User: The target is a SnoaL-like domain-containing protein: MIDSPDVLWQAPEGDHPARRAARRSMAAAAAGRKDEWLALFAPDALVEDPVGPSMLDPEGKGHRGHEGIGRFWDEHIGSARVRFRVTDSFANGPCCANVTTITTTLDGGATMTIDCVIVYTVDENGLITSLRAHWEPDRALATLTAP

The starting minibinder is: MKIYLMKDSDYDLKFIVLDDGNAEIILTRKSDGYYQLILITDIAKDRLKTFIDVAENGGTVTNFVFLVLAYAKEDKGYKIPPWKKPGEQ

Predicted complex (target, then binder):
């Protein structure tokens, strides 16, 4: 059982390797524990957050491997406080898709809400090989509030 | 004059606080060298302390850009400047 005060799980809880990986990833991210978070990923994993080209990833190639995923953490996660609310979760084959609201507080006090679907894919050992966060920057930016 | 430098994989950001209390942000995109010049006085001069606090406490380019966007959204009529070529005035 993976409990975190900053991950509110309001979705199906049936045991599945990809759902476990999703819950562990959210918990580590919300707790600010970079090394624990990185350890959840396979060596050649790809993180896309958001999926596709954006101001956060102008070329839309994602962040590959522990080096690239670690830079993504340092550049986008480490200076923010995130909380997750998961309202639905669907696990099939090696994958788990989660209907999620992420509440982000930035240094300086600005806040933003990200409504998304996050899809995790795991390998035979339960390590994440793909994390795809589907959210629309324009919708998230519309919720952005100055301190 | 104080200059704060922040950078990440995709951007370099220079935050310049002038002696007269005016401030500007230069955001340069590494892929093509294009840049945006944002004058804090066009957004909200009274919010300068927040930008300084973030810059002094290890703020990231992402964090700074989102602060700019948050304040620009509050300032009705403010438009984010276009990207300019290197050397363009």
């Amino acid at each position: 059982m993976i409990d975190s005060p900053d991950v509110l799980w309001q979705a199906p809880e049936g045991d599945h390797p990809a759902r476990r990986a999703a819950r562990r990833s959210m918990a580590a991210a919300a707790a600010g524990r970079k090394d624990e978070w990185l350890a959840l990923f396979a060596p050649d994993a790809l993180v896309e957050d958001p999926v596709g080209p954006s101001m956060l990833d102008p070329e839309g190639k994602g962040h590959r491997g522990h080096e690239g995923i670690g830079r993504f953490w340092d550049e986008h996660i480490g200076s923010a406080r995130v909380r997750f609310r998961v309202t639905d979760s669907f696990a099939n084959g090696p994958c788990c898709a989660n209907v999620t609201t992420i509440t982000t507080t930035l240094d300086g006090g600005a806040t933003m809400t990200i409504d998304c679907v996050i899809v995790y894919t795991v390998d035979e050992n339960g390590l994440i090989t793909s994390l795809r966060a589907h959210w629309e920057p324009d919708r998230a930016l519309a919720t952005l509030t100055a301190p | 004059m104080k200059i704060y430098l922040m950078k990440d994989s995709d951007y370099d950001l220079k935050f310049i606080v002038l002696d007269d209390g005016n401030a500007e942000i230069i955001l340069t995109r590494k892929s093509d060298g294009y840049y945006q010049l944002i004058l804090i006085t066009d957004i909200a001069k009274d919010r300068l302390k927040t930008f300084i606090d973030v810059a002094e406490n290890g703020g990231t380019v992402t964090n700074f850009v989102f602060l700019v966007l948050a304040y620009a959204k509050e300032d009705k009529g403010y438009k984010i400047p276009p990207w300019k070529k290197p050397g363009e005035q």

All structures and outcomes discussed here are computed predictions rather than measurements.

What's the binder mutation Y71->W likely to do to binding?

Reply: Likely nothing, so the starting design stays. Y71, in the binder's second helix, rests against target A146 and P147. Tryptophan only grazes A146, so its larger ring appears to add no useful packing.

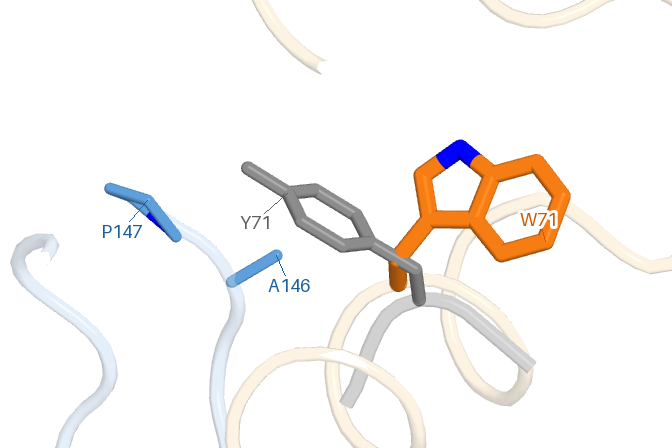
Y71->W is shown near target A146 and P147, with the old side chain gray, the new one orange and target residues blue. These views use one predicted model apiece and draw its polar contacts as dashes; the description keeps to bonds found in a majority of the models.

User: Should D8->R be considered a downgrade from the starting design?

Reply: Yes, a predicted downgrade. D8, in the binder's first strand, lies against target E75 despite their shared negative charge. Arginine contacts target E75 and H76 and hydrogen-bonds to the backbone of M55. However, binder Y11 loses its own bond to that backbone, and binder N63 and L69 lose packing. The long side chain may disrupt more than its favorable charge repays.

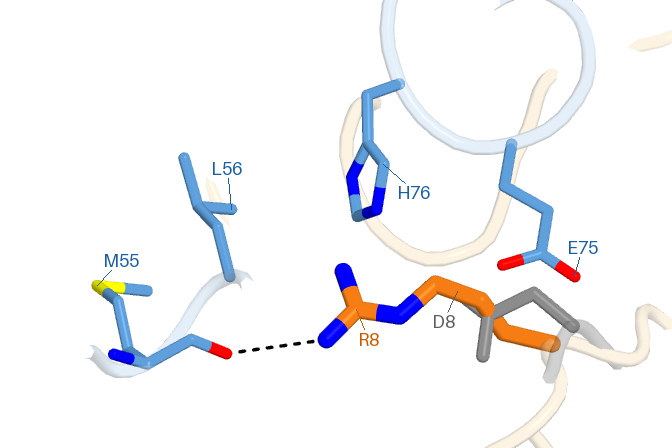
D8->R is shown with target M55, L56, E75 and H76.

User: Is the design with D8->N and L69->M worse at binding than the start?

Reply: No, it is modelled as equivalent, and neither mutation is kept. Asparagine stays against target E75 without the charge, though binder D10 now sits near E75, possibly restoring the repulsion. In the second helix, methionine keeps leucine's contact with target L141 and also reaches M55.

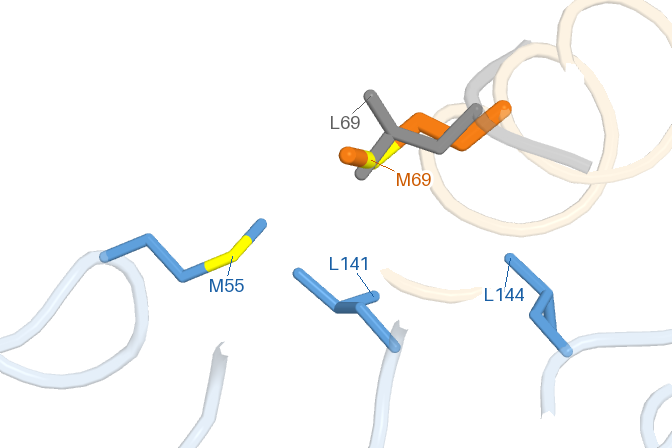
L69->M is shown with target M55, L141 and L144.

User: What's your verdict on F66->I: a help, a hindrance, or neither?

Reply: Neither, by prediction, so F66 stays. From the second helix, its ring nestles among target M55, L106, M112 and L141. Isoleucine keeps only L106 of these but adds L144, while binder N63 also meets target L106. This hydrophobic patch seems to accept another packing arrangement.

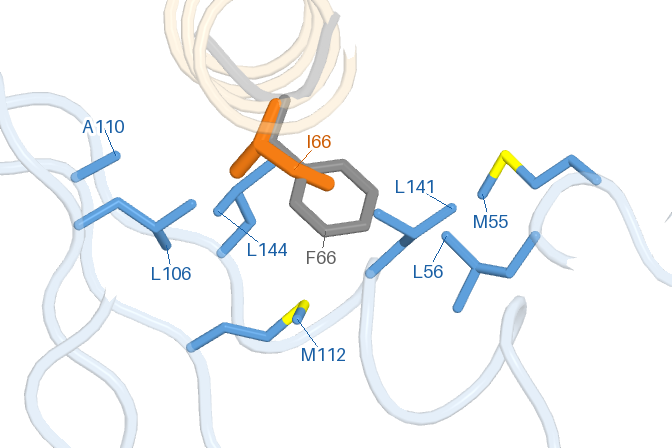
F66->I is shown with target residues including M55, L106, M112, L141 and L144.

User: In which direction does D8->L push binding?

Reply: Sharply downward, in the prediction. Aspartate lies against target E75, but the leucine design cannot be placed reliably on the target, so its contacts are unknown. Given that asparagine is tolerated and arginine is not, this position may prefer a short, polar side chain.

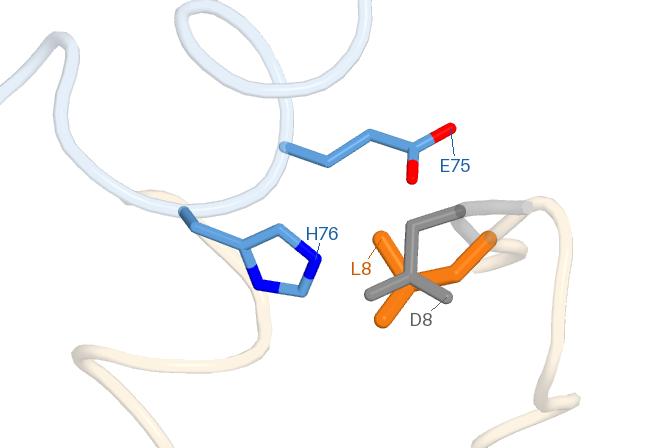
D8->L is shown with target E75 and H76.

User: What are F66->M and A70->F together likely to do to binding?

Reply: Likely diminish it greatly. Binder F66 sits in the hydrophobic patch, and A70, a helical turn along, fits against target L144 and A146. With both mutated, no trustworthy binding arrangement emerges. Phenylalanine may be too bulky for alanine's space, but neither mutation can be blamed separately.

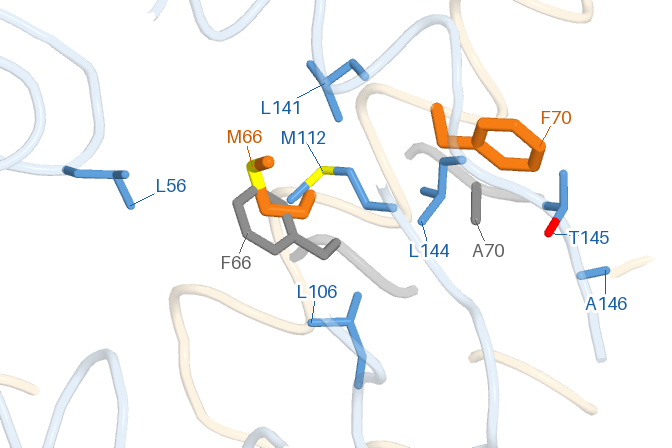
F66->M and A70->F are shown with target residues including L106, M112, L141, L144 and A146.

User: Should L69->M alone count as a downgrade from the start?

Reply: No, it is predicted to be a lateral move, and is not kept. Methionine again adds target M55 to leucine's contact with L141, while binder N63 loses its hydrogen bond and packing with target D107. These changes may cancel out. The matching outcomes with and without D8->N suggest that mutation is roughly neutral too.

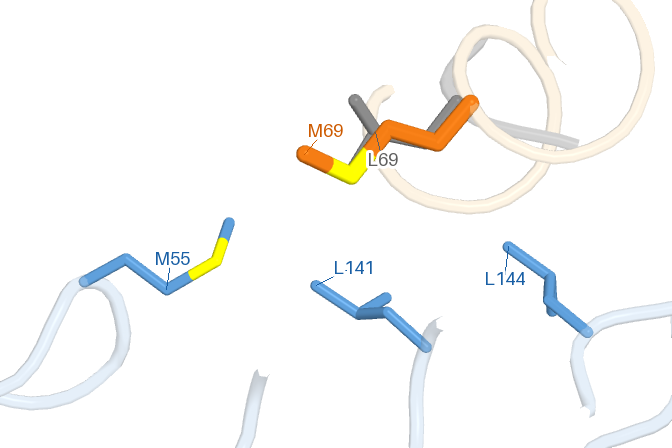
L69->M is shown beside target M55, L141 and L144.

User: Is the design with T50->N and N63->S worse at binding than the start?

Reply: No, it is predicted to bind better, and becomes the best design so far. T50, in the first helix, only brushes target G108, whereas asparagine settles against it and hydrogen-bonds to its backbone. In the second helix, serine gives up N63's bond to the backbone of target D107 but stays in contact. Elsewhere, binder T60 gains packing against target E75, while binder L69 and K73 lose some. Glycine leaves its backbone accessible to an amide, which may explain the gain, though the credit belongs to the pair.

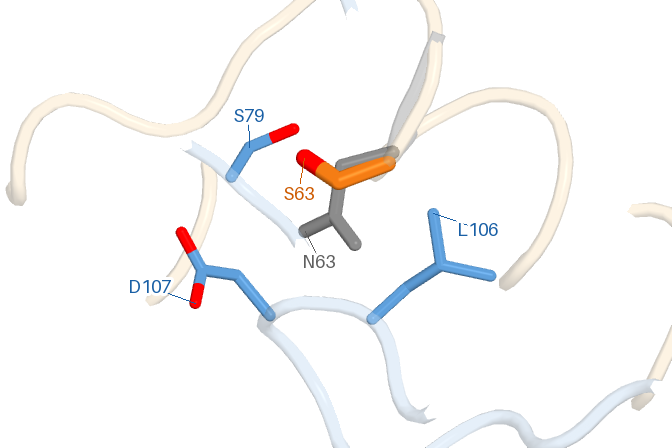
N63->S is shown with target S79, L106 and D107.

User: On that new background, is L69->D a help, a hindrance, or neither?

Reply: A major hindrance, as computed. Binder L69 now only skims target M55, L141 and L144, yet with aspartate the binder has no dependable placement. A charge is probably costly beside these hydrophobic residues, where it would shed water without finding a partner.

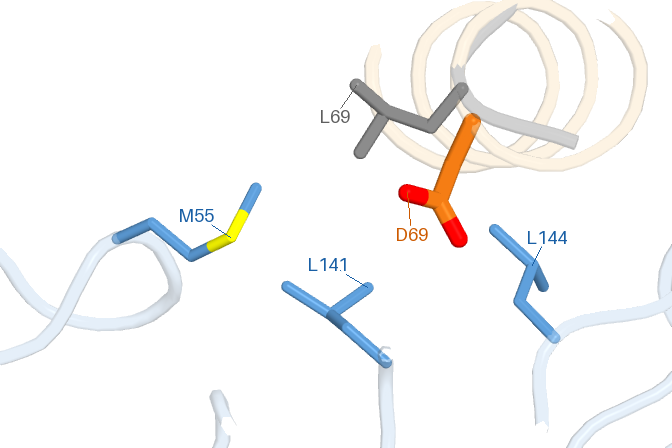
L69->D is laid onto the earlier design's pose, beside target M55, L141 and L144.

User: Which way do L69->Y and Y71->R push binding?

Reply: Nowhere; predicted binding stays put, and neither is carried forward. Tyrosine at 69 leans on target M55, which leucine only skims, and arginine at 71 preserves the old ring's contacts with target A146 and P147. Binder F66 and I80 also gain contact with target L144 and L141, respectively. Arginine's long carbon stem may stand in for the ring.

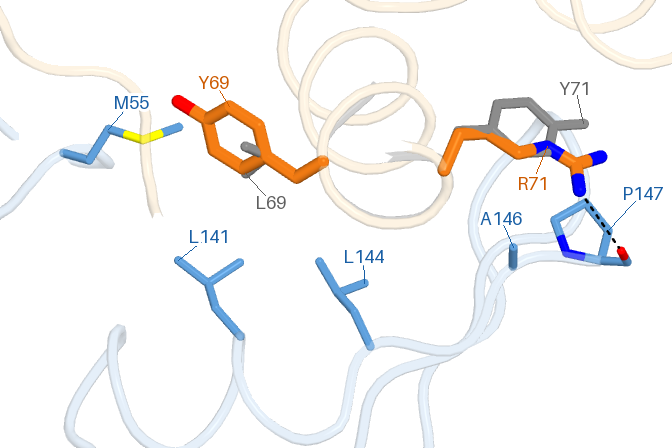
L69->Y and Y71->R are shown with target M55, L141, L144, A146 and P147.

User: What are F66->M and L69->A likely to do to binding?

Reply: Likely diminish it. Methionine keeps F66's contacts with target L106 and L141 and adds L144, but loses M55, L56 and M112. Of leucine's light contacts, alanine retains only target L144. Binder R29, S31 and T60 also lose packing against target P58, E59 and E75, respectively. Trimming both side chains may leave the hydrophobic patch underfilled.

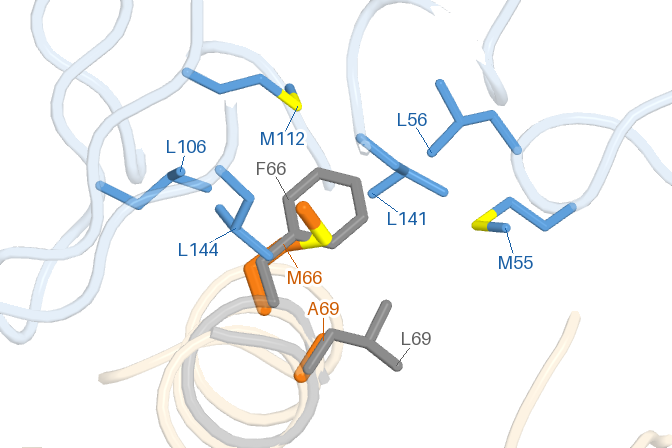
F66->M and L69->A are shown with target M55, L56, L106, M112, L141 and L144.

User: Is D8->A with K73->F a downgrade from the best design so far?

Reply: Yes, a large predicted downgrade. Alanine, like aspartate, contacts target E75. K73, in the second helix, hydrogen-bonds to the backbone of target A142 and L144, whereas phenylalanine cannot donate such bonds and finds no stable contact. Binder T60 also loses its hold on target S79. Losing lysine's bonds plausibly matters, but so could losing polarity at position 8.

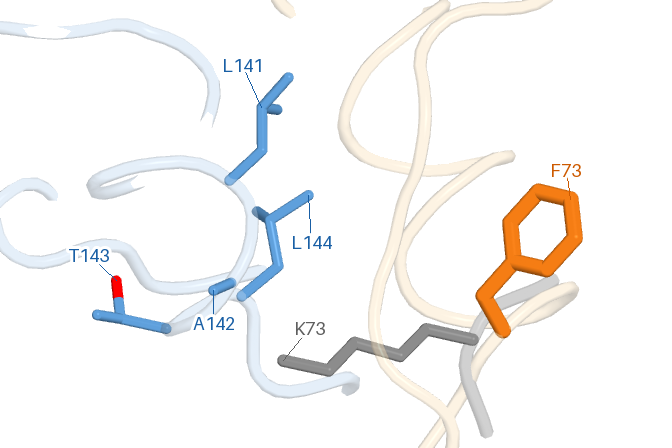
K73->F is shown with target L141, A142, T143 and L144.

User: Is the F51->L design worse at binding than the best design so far?

Reply: No, it is expected to bind better, and the mutation is carried forward. Position 51 lies in the first helix, where neither phenylalanine nor leucine makes lasting contact with the target. The contacts do not explain this gain.

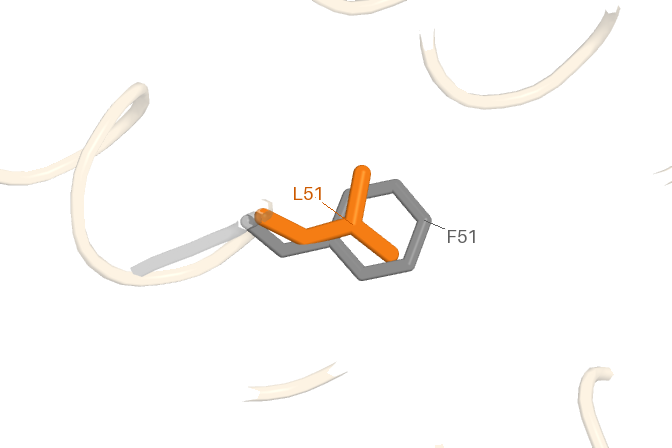
F51->L is shown with no target residue close enough to draw.

User: What's your verdict on D8->P with K73->L: help, hindrance, or neither?

Reply: A severe hindrance, according to the prediction. Proline hardly reaches target E75, and neighboring binder S9 loses its backbone hydrogen bond to that residue. Leucine touches target L144 but forfeits lysine's bonds to the backbone of L141, A142 and L144. New contacts from binder V54, T60 and T62 do not compensate. Proline may distort the strand, and leucine's side chain cannot hydrogen-bond, so either could be responsible.

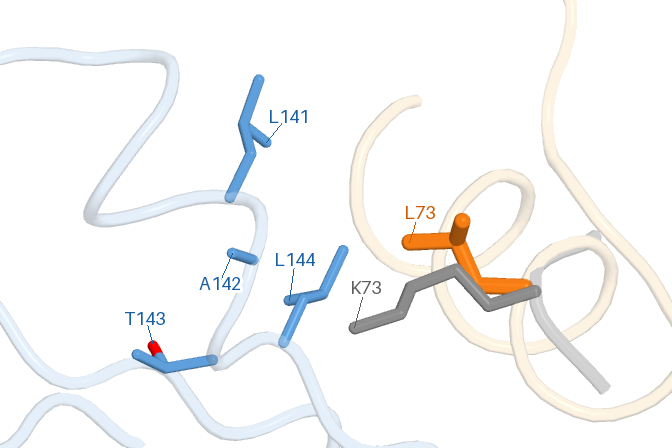
K73->L is shown with target L141, A142, T143 and L144.

User: In which direction does Y71->V push binding?

Reply: Downward, as modelled. Tyrosine spans target A146 and P147, while valine just grazes A146. Binder Y11, R47 and V54 gain contacts without rescuing the design. Valine may be too small, but tryptophan loses similar contacts without penalty, so valine's poorer fit to a helix may also matter.

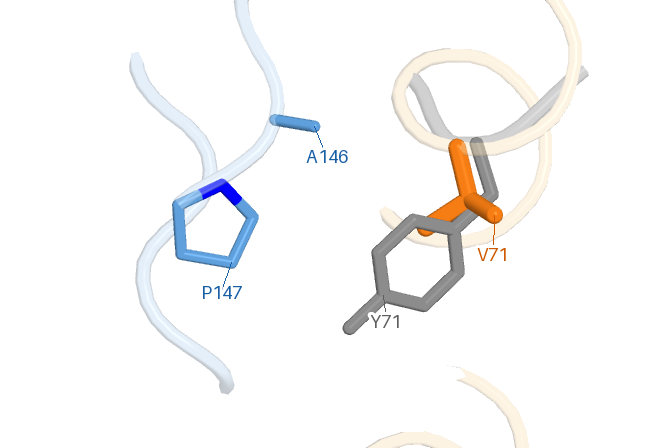
Y71->V is shown with target A146 and P147.

User: What are R29->M and V54->L likely to do to binding?

Reply: Likely enhance it, and both are kept. In the third strand, methionine rests on target P58 just as arginine does. In the first helix, leucine lies snugly against target D107 and G108, which valine scarcely reaches. Binder T62 gains a bond to the backbone of target E75, while binder S31 and T60 lose some packing. Leucine's extra reach may fill a gap beside the target loop, though neither mutation is tested alone.

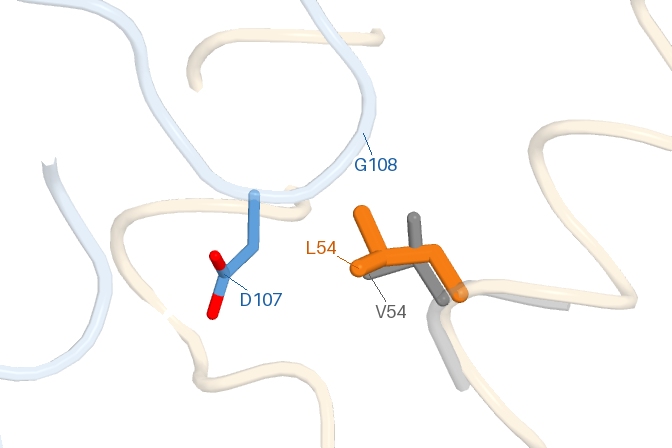
V54->L is shown with target D107 and G108.

User: Which design is best overall, and what does this target want from a binder?

Reply: The best carries R29->M, T50->N, F51->L, V54->L and N63->S. It is predicted to bind far better than the start, with a confidently modelled interface.

Its sequence is: MKIYLMKDSDYDLKFIVLDDGNAEIILTMKSDGYYQLILITDIAKDRLKNLIDLAENGGTVTSFVFLVLAYAKEDKGYKIPPWKKPGEQ

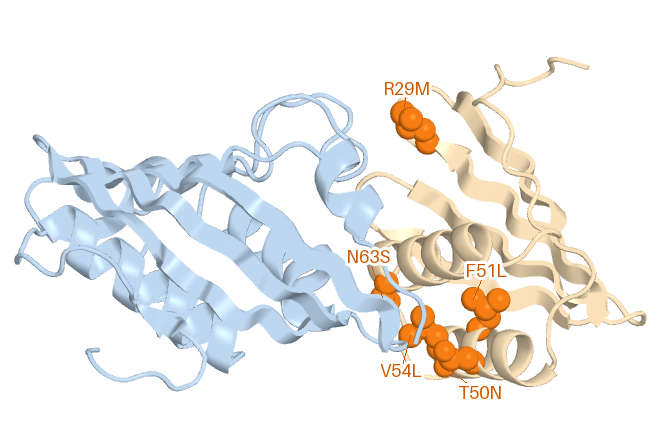
The whole final complex is shown with the target pale blue, the binder pale orange and side chains that differ from the start as orange spheres.

The predictions favor a hydrophobic center on the binder's second helix. F66 covers target M55, L106, M112 and L141, though isoleucine is tolerated there. Small A70 fits against target L144 and A146, and a large side chain at 71 suits the target's tail at A146 and P147.

Around that center, they favor polar side chains that hydrogen-bond, often to the target's backbone. Binder K73 reaches target L141, A142 and L144, binder N50 reaches target G108, and binder Y11 reaches target M55. Binder S9, T60 and T62 engage the target helix bearing E75, H76 and S79. Hydrophobic M29 and L54 are favored as a pair against the target's loops, as is L51 away from the interface.

The predictions disfavor leucine or arginine at binder position 8, where short and polar fares best, as well as aspartate at 69 and valine at 71. They also disfavor methionine at 66 combined with either a bulky 70 or a tiny 69, and nonpolar replacements of D8 and K73 together.